# Redesigning a helical minibinder against a bacterial transposase

The binder covers a surface of the transposase that has two characters. One part is the target's N-terminal helix, which exposes methionine, valine and leucine side chains. The other is a stretch of strands and loops where arginines and lysines surround a few hydrophobic residues. The binder, 91 residues long, reaches across both with three helices and a connecting loop.

Target sequence, possibly one domain of the full protein: MKHVVDKMLDKHQKLVHSEGVKILSHTQREIDEWVQHTVTIEGCDAPFKFRRTKKYRSLQGHKVNMTYYPETETVAGFDFEVMKVVRIKRF

Starting binder: GEEEESAEEAEERAELAGPDQNQLELIRKLKSVITYLEKELAELKKKKKKSGKVKKEIKKIIRSLRILRNFYNFLMREKREAEREAKELLQ

In silico complex, binder last:
Amino acid sequence: MKHVVDKMLDKHQKLVHSEGVKILSHTQREIDEWVQHTVTIEGCDAPFKFRRTKKYRSLQGHKVNMTYYPETETVAGFDFEVMKVVRIKRF
Amino acid sequence: GEEEESAEEAEERAELAGPDQNQLELIRKLKSVITYLEKELAELKKKKKKSGKVKKEIKKIIRSLRILRNFYNFLMREKREAEREAKELLQ
Repeated sequence: MKHVVDKMLDKHQKLVHSEGVKILSHTQREIDEWVQHTVTIEGCDAPFKFRRTKKYRSLQGHKVNMTYYPETETVAGFDFEVMKVVRIKRF
Repeated sequence: GEEEESAEEAEERAELAGPDQNQLELIRKLKSVITYLEKELAELKKKKKKSGKVKKEIKKIIRSLRILRNFYNFLMREKREAEREAKELLQ
């Protein structure tokens, strides 16, 4: 529990808000009843991930406002940085 | 943009603007962590003899609770704002 408390304090500290950022790529993958949306932006190698119930017209080339925090995902034993989106809307 | 937005396009923008599952999960985790700390604090305050270590731990928990409650309140406001903006996009 102490580790979980520290992780939560860290997320609070690392929360970022970005306005008017241009989406470079937008992929959409159906997983069960959700659609996993993954976007990338200029200047950041980490993907930005959020979930919705539908596929949409691509956000590629559009500007958005986002609030997000970094998190490490482990896939096949390798650690990757992912940006967890908590809020996104078109600019 | 000067063209009329279809009902489907408006619903798309509204759903995108609404609360994200990452936000909802973060809110749930925050509530769980806050509850844990409240219980821990209550147990520490029951001790008849409080060592310097116990007193220091109590102060740490109080500071953490202050930060985490503020974070929870912030996320709840963001969620309510997202819901309001999503509704406005459909009108």

All structures and binding effects described here are computed, and none is measured. Each variant is built on the best design so far and compared with it.

## 1. F71L and E78H

In the binder's third helix, F71 rests against target H12 and E78 forms a salt bridge with target R87. Relative to the starting design, these replacements are predicted to make a much poorer binder. L71 still reaches target H12, but H78 only grazes target T67 and R87. Losing the aromatic ring, the charge pair or both could be responsible.

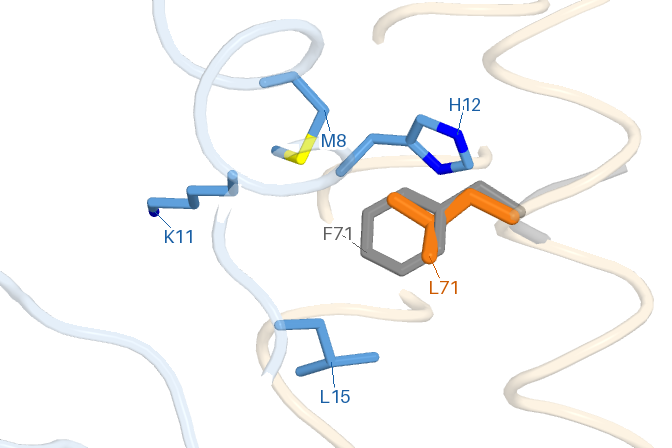
F71L near target M8, K11, H12 and L15, with the old side chain gray, the new one orange and target residues blue. Dashes in these pictures mark polar contacts in a single prediction; the text goes by what most predictions agree on, which may be fewer bonds.

## 2. E12Q and N22D

Binder E12, in the first helix, touches target Y56 and holds target R57 by a salt bridge and a backbone hydrogen bond. N22, in the second, hydrogen-bonds to the backbone of target K49 and V85. Carrying both replacements, the binder is essentially unchanged in predicted binding. Q12 loses the salt bridge, while D22 trades its hydrogen bonds for salt bridges with target R51 and K84. Gains and losses may cancel.

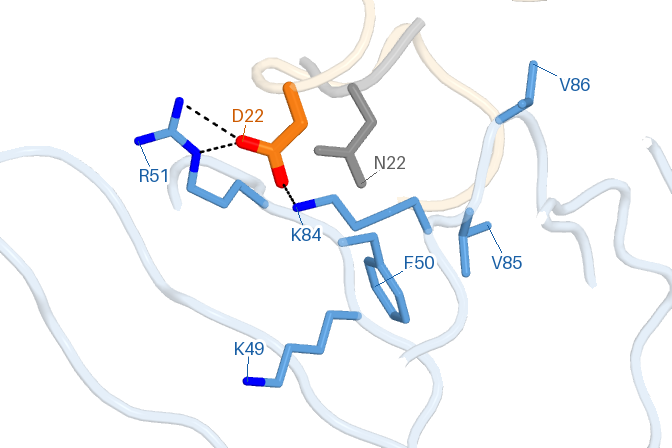
N22D beside target K49, F50, R51, K84, V85 and V86.

## 3. L16G, D20E and S64F

Binder L16 nestles among target F50, Y56, L59 and I88. D20, in the loop, pairs with target R52, and S64, in the third helix, skims target L9. This variant is expected to bind worse than the starting design. F64 leans on target L9, but G16 makes no lasting contact, E20 loses its partner, and first-helix contacts with target Y56 and R57 disappear. Glycine offers no side chain and destabilizes helices, so it may loosen this region.

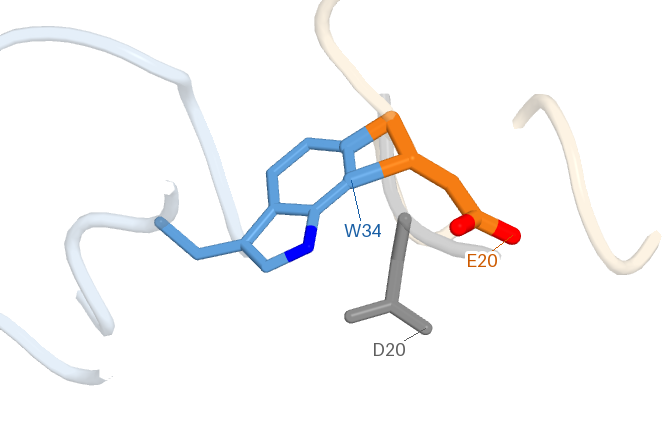
D20E with target W34, the old binder superimposed on the new pose.

## 4. L16M, D20S and Y36K

Binder L16 and D20 engage the target's F50–R52 region, while Y36, in the second helix, covers target M1 and V5. These replacements yield a predicted equivalent of the starting design. M16 keeps target Y56 and L59, S20 hydrogen-bonds to the backbone of target V85 and V86, and K36 retains target M1. The salt bridge at position 20 appears dispensable in this combination.

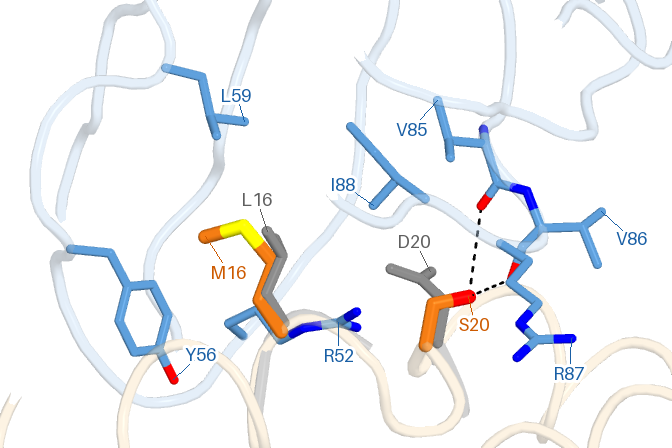
L16M and D20S among target R52, Y56, L59 and V85 through I88.

## 5. E15F, L30M and Y36I

Binder E15 hydrogen-bonds to target Y56, L30 lies against target M8, and Y36 covers target M1 and V5. With these changes, modelled binding is severely impaired. F15 meets target K54 but cannot make the side-chain hydrogen bond, M30 keeps target M8, and I36 keeps only target M1. The lost polar contact is a plausible cause, though it is not isolated.

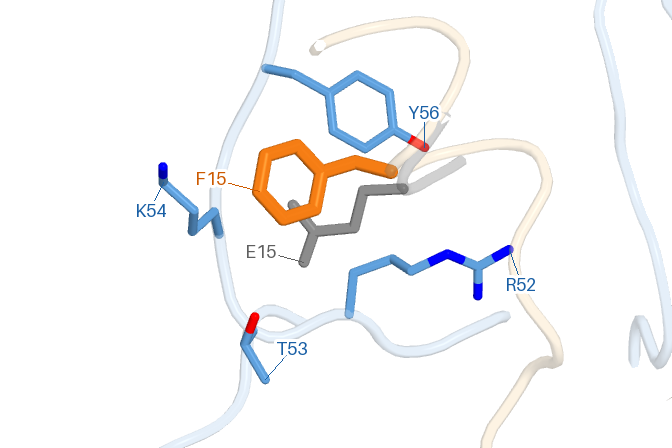
E15F beside target R52, T53, K54 and Y56.

## 6. F71Q

Binder F71 sets its ring against target H12. The glutamine variant is predicted to bind worse than the starting design. Q71 shifts to target Q13, and binder I67 also loses target H12. This single replacement suggests that a large nonpolar ring helps seat the third helix against the target helix.

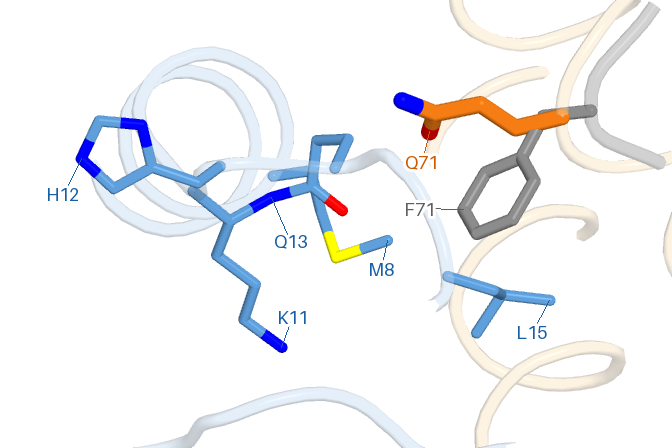
F71Q near target M8, K11, H12, Q13 and L15.

## 7. D20N, I61T and F71Y

Binder D20 pairs with target R52, I61 has no persistent target contact, and F71 touches target H12. Together, the replacements make a poorer binder in the prediction. N20 exchanges the salt bridge for hydrogen bonds to the backbone of target V85 and V86, T61 stays clear of the target, and Y71 keeps target H12. S20 made a similar exchange without penalty, so the contacts leave this result unexplained.

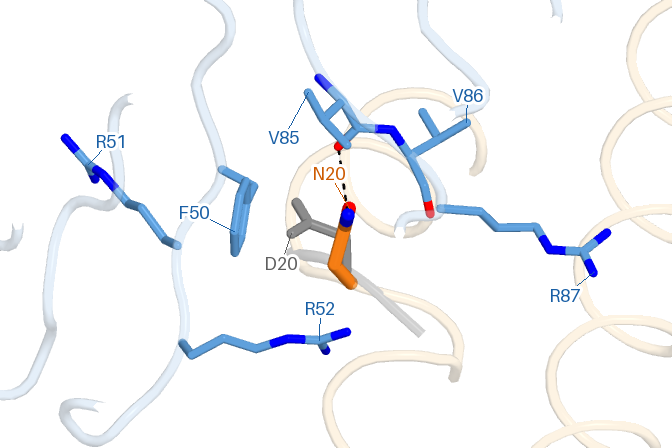
D20N near target F50 through R52 and V85 through R87.

## 8. L30V and E81W

Binder L30 contacts target M8, and E81, in the third helix, pairs with target R87. Carrying these replacements, the binder is impaired in computed binding. V30 still reaches target M8, while W81 merely brushes target R87. The lost charge pair may matter, as may valine's shorter reach and weaker preference for helices.

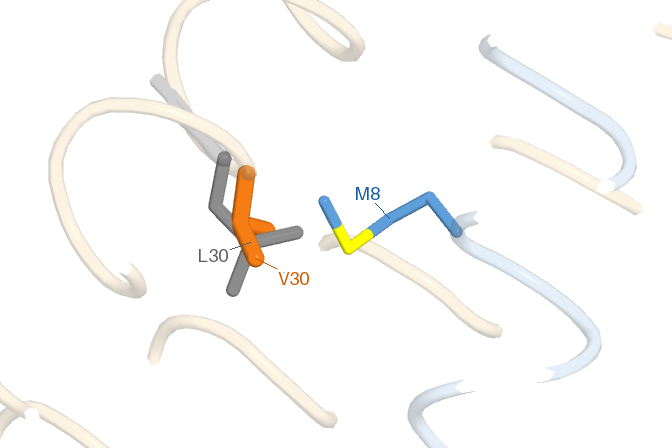
L30V next to target M8.

## 9. R13E

Binder R13, in the first helix, sits close to another positive residue, target R90. The glutamate variant is expected to bind better than the starting design. E13 makes only glancing contact with target R90, so the gain probably comes from removing repulsion and better matching a positive surface. R13E is carried forward.

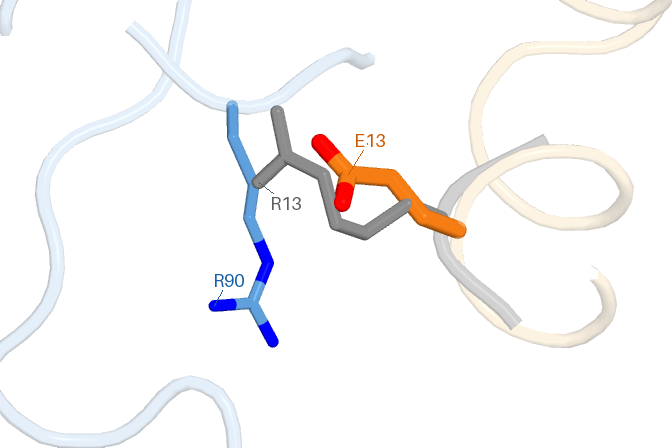
R13E next to target R90.

## 10. E15Q and E78W

Binder E15 now hydrogen-bonds to target T53 and Y56 and forms a salt bridge with target K54, while E78 pairs with target R87. Relative to the best design so far, the replacements give a poorer predicted binder. Q15 keeps target T53 but loses the Y56 bond and the salt bridge. W78 spreads over target H17, T67 and R87. The added packing apparently fails to offset the lost polar interactions.

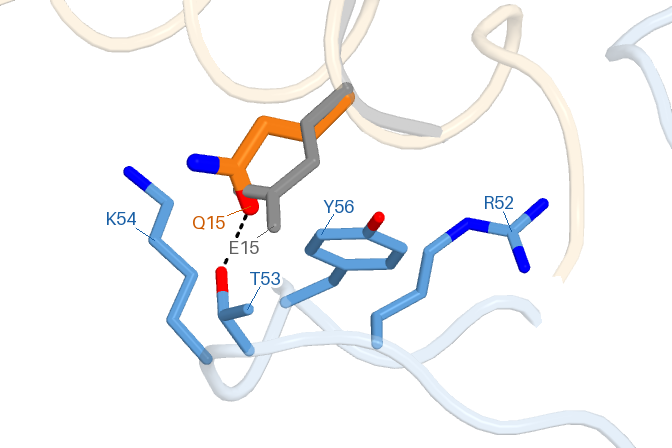
E15Q beside target R52, T53, K54 and Y56.

## 11. E9N

Binder E9, in the first helix, forms a salt bridge with target R57. With asparagine here, modelled binding is about the same. N9 hydrogen-bonds to that arginine, so a neutral polar partner seems sufficient. E9 stays.

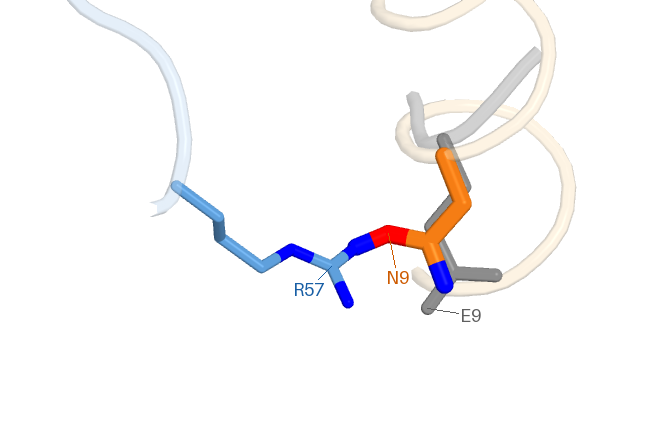
E9N next to target R57.

## 12. E12L, Q23M and S64K

Binder E12 engages target Y56 and R57, Q23 touches target V86, and S64 skims target L9. This variant is predicted to bind better than the best design so far. L12 gives up target R57 and lies against K54 and Y56. M23 keeps target V86, and K64 settles against target L9. Each offers more nonpolar surface, which may explain the gain, but none can be credited alone. All three are carried forward.

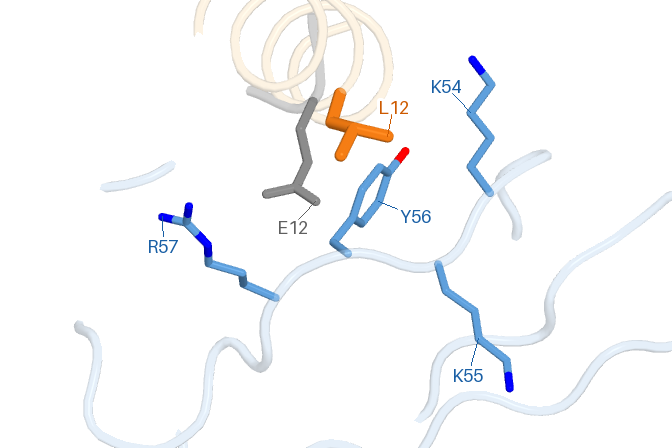
E12L beside target K54, K55, Y56 and R57.

## 13. L12K, L26M and E81D

Binder L12 contacts target K54 and Y56, L26 contacts target M8 and Y69, and E81 touches target R87. The replacements produce a roughly equivalent binder in the model. K12 retains target Y56, M26 keeps both partners, and the shorter D81 scarcely reaches target R87. These positions appear to allow some latitude, and the replacements are not kept.

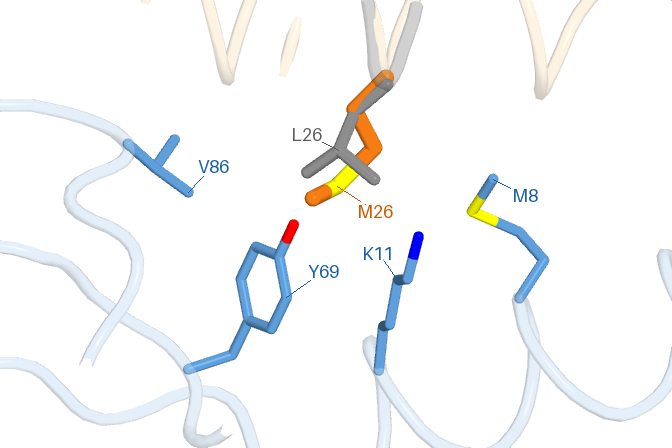
L26M among target M8, K11, Y69 and V86.

## 14. L37Y, I67L and L75F

Binder L37 rests on target V5, I67 lies against target L9 and H12, and L75 grazes target V86. Carrying these replacements, the binder is greatly impaired in predicted binding. Y37 and L67 lose their close packing, while F75 reaches target M8 and L15. The new shapes may disturb the fit around the target helix, even though all are largely hydrophobic.

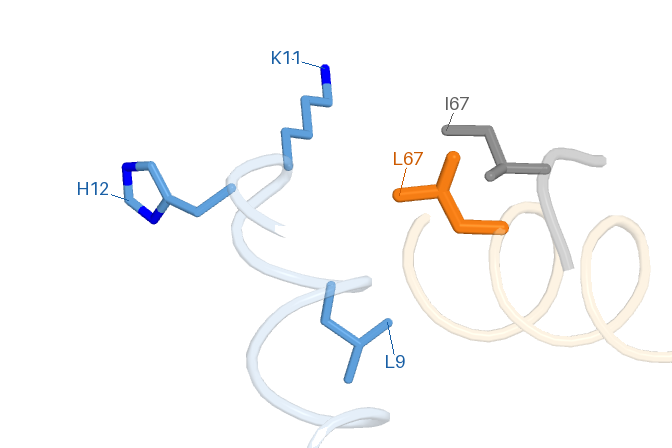
I67L near target L9, K11 and H12.

## 15. K29E and E78M

Binder K29, in the second helix, faces the like charge of target K11, and E78 pairs with target R87. This variant is expected to bind better than the best design so far. E29 forms a salt bridge with target K11, while M78 exchanges its charge pair for packing against target T67 and R87. Turning repulsion into attraction is a likely contributor, though the effects are not separated. Both replacements are carried forward.

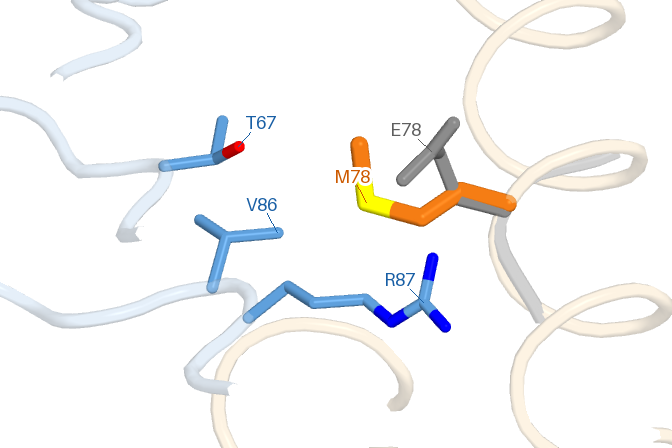
E78M near target T67, V86 and R87.

## 16. L68F

Binder L68, in the third helix, contacts target M8 and L9. Phenylalanine makes a predicted equivalent of the best design so far. F68 keeps both partners and adds target V5, so there seems to be room for a ring but no clear reward. L68 stays.

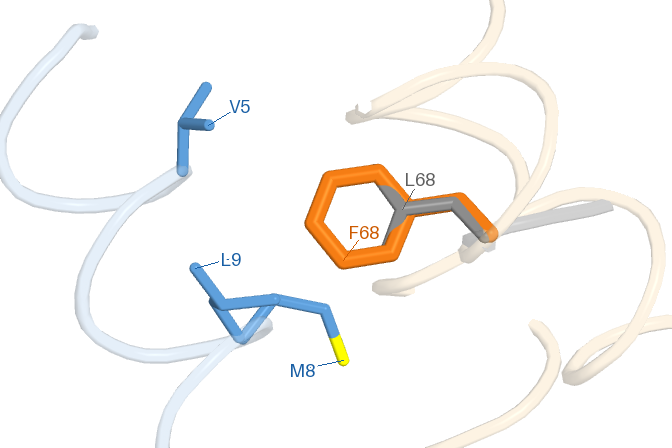
L68F against target V5, M8 and L9.

## 17. L16M and Q21H

Binder L16 now touches target Y56 and hydrogen-bonds through its backbone to target R52 and Y56. Q21 lies against target W34 and R51. With both replaced, computed binding is essentially unchanged. M16 contacts target F50, R52 and Y56, and H21 keeps the same partners. Methionine again looks like an adequate substitute for leucine, but neither replacement is kept.

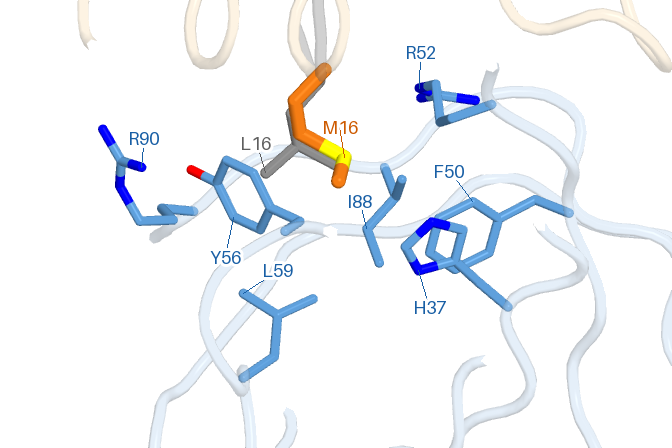
L16M among target F50, R52, Y56, L59, I88 and R90.

## 18. L16R, L75H and M78R

Binder L16 touches target Y56, L75 grazes target V86, and M78 contacts target T67 and R87. This variant is predicted to bind far worse than the best design so far. H75 reaches target L15 and R78 hydrogen-bonds to target T67, but R16 now sits near target R90, and R78 near target R87. Repulsion between arginines is a likely cause.

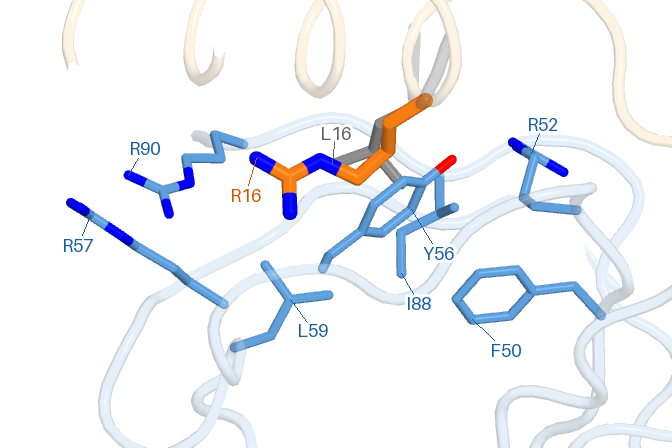
L16R among target F50, R52, Y56, R57, L59, I88 and R90.

## The resulting design

The best design overall is variant 15, carrying E12L, R13E, Q23M, K29E, S64K and E78M. It is predicted to bind far better than the starting design, with a confidently modelled interface in which E13 now forms a salt bridge with target R90.

Final binder: GEEEESAEEAELEAELAGPDQNMLELIRELKSVITYLEKELAELKKKKKKSGKVKKEIKKIIRKLRILRNFYNFLMRMKREAEREAKELLQ

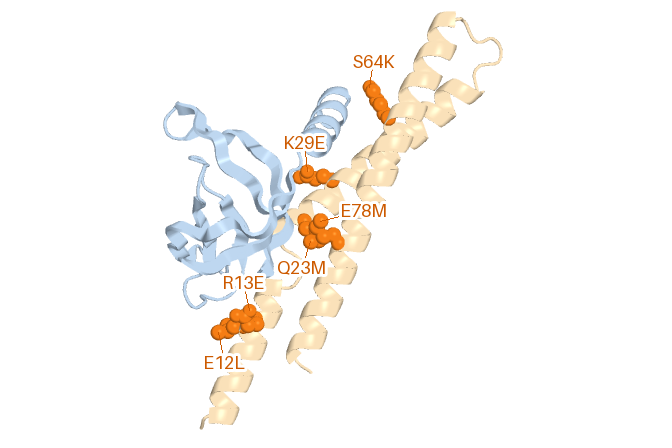
The final complex, with the target pale blue, the binder pale orange and side chains that differ from the start as orange spheres.

## What this target wants from a binder

Along the target helix, the predictions favor well-fitted hydrophobic side chains. Binder L26, L30, V33, Y36, L37, I67, L68 and F71 cover target M1, V5, M8, L9 and H12. Every variant replacing F71 fares worse, whereas positions 26 and 68 accept methionine and phenylalanine, respectively.

Around target Y56, they favor leucine or methionine at binder position 16 and glutamate at 15, which hydrogen-bonds to the target loop. Binder N22 grips the backbone of the target strands, although aspartate is tolerated. The nonpolar L12, M23 and M78 and the long side chain of K64 also fit, but their individual contributions are unknown.

Facing the target's positive residues, the predictions favor acidic partners: binder E13 for target R90, E29 for K11, D20 for R52, E25 for R51, and E81 and E85 for R87. Not every salt bridge is needed, as positions 9, 12, 20 and 78 suggest. The changes to avoid are positive charges beside target arginines or K11, glycine at binder position 16, and reshaped side chains that loosen the packing on the target helix.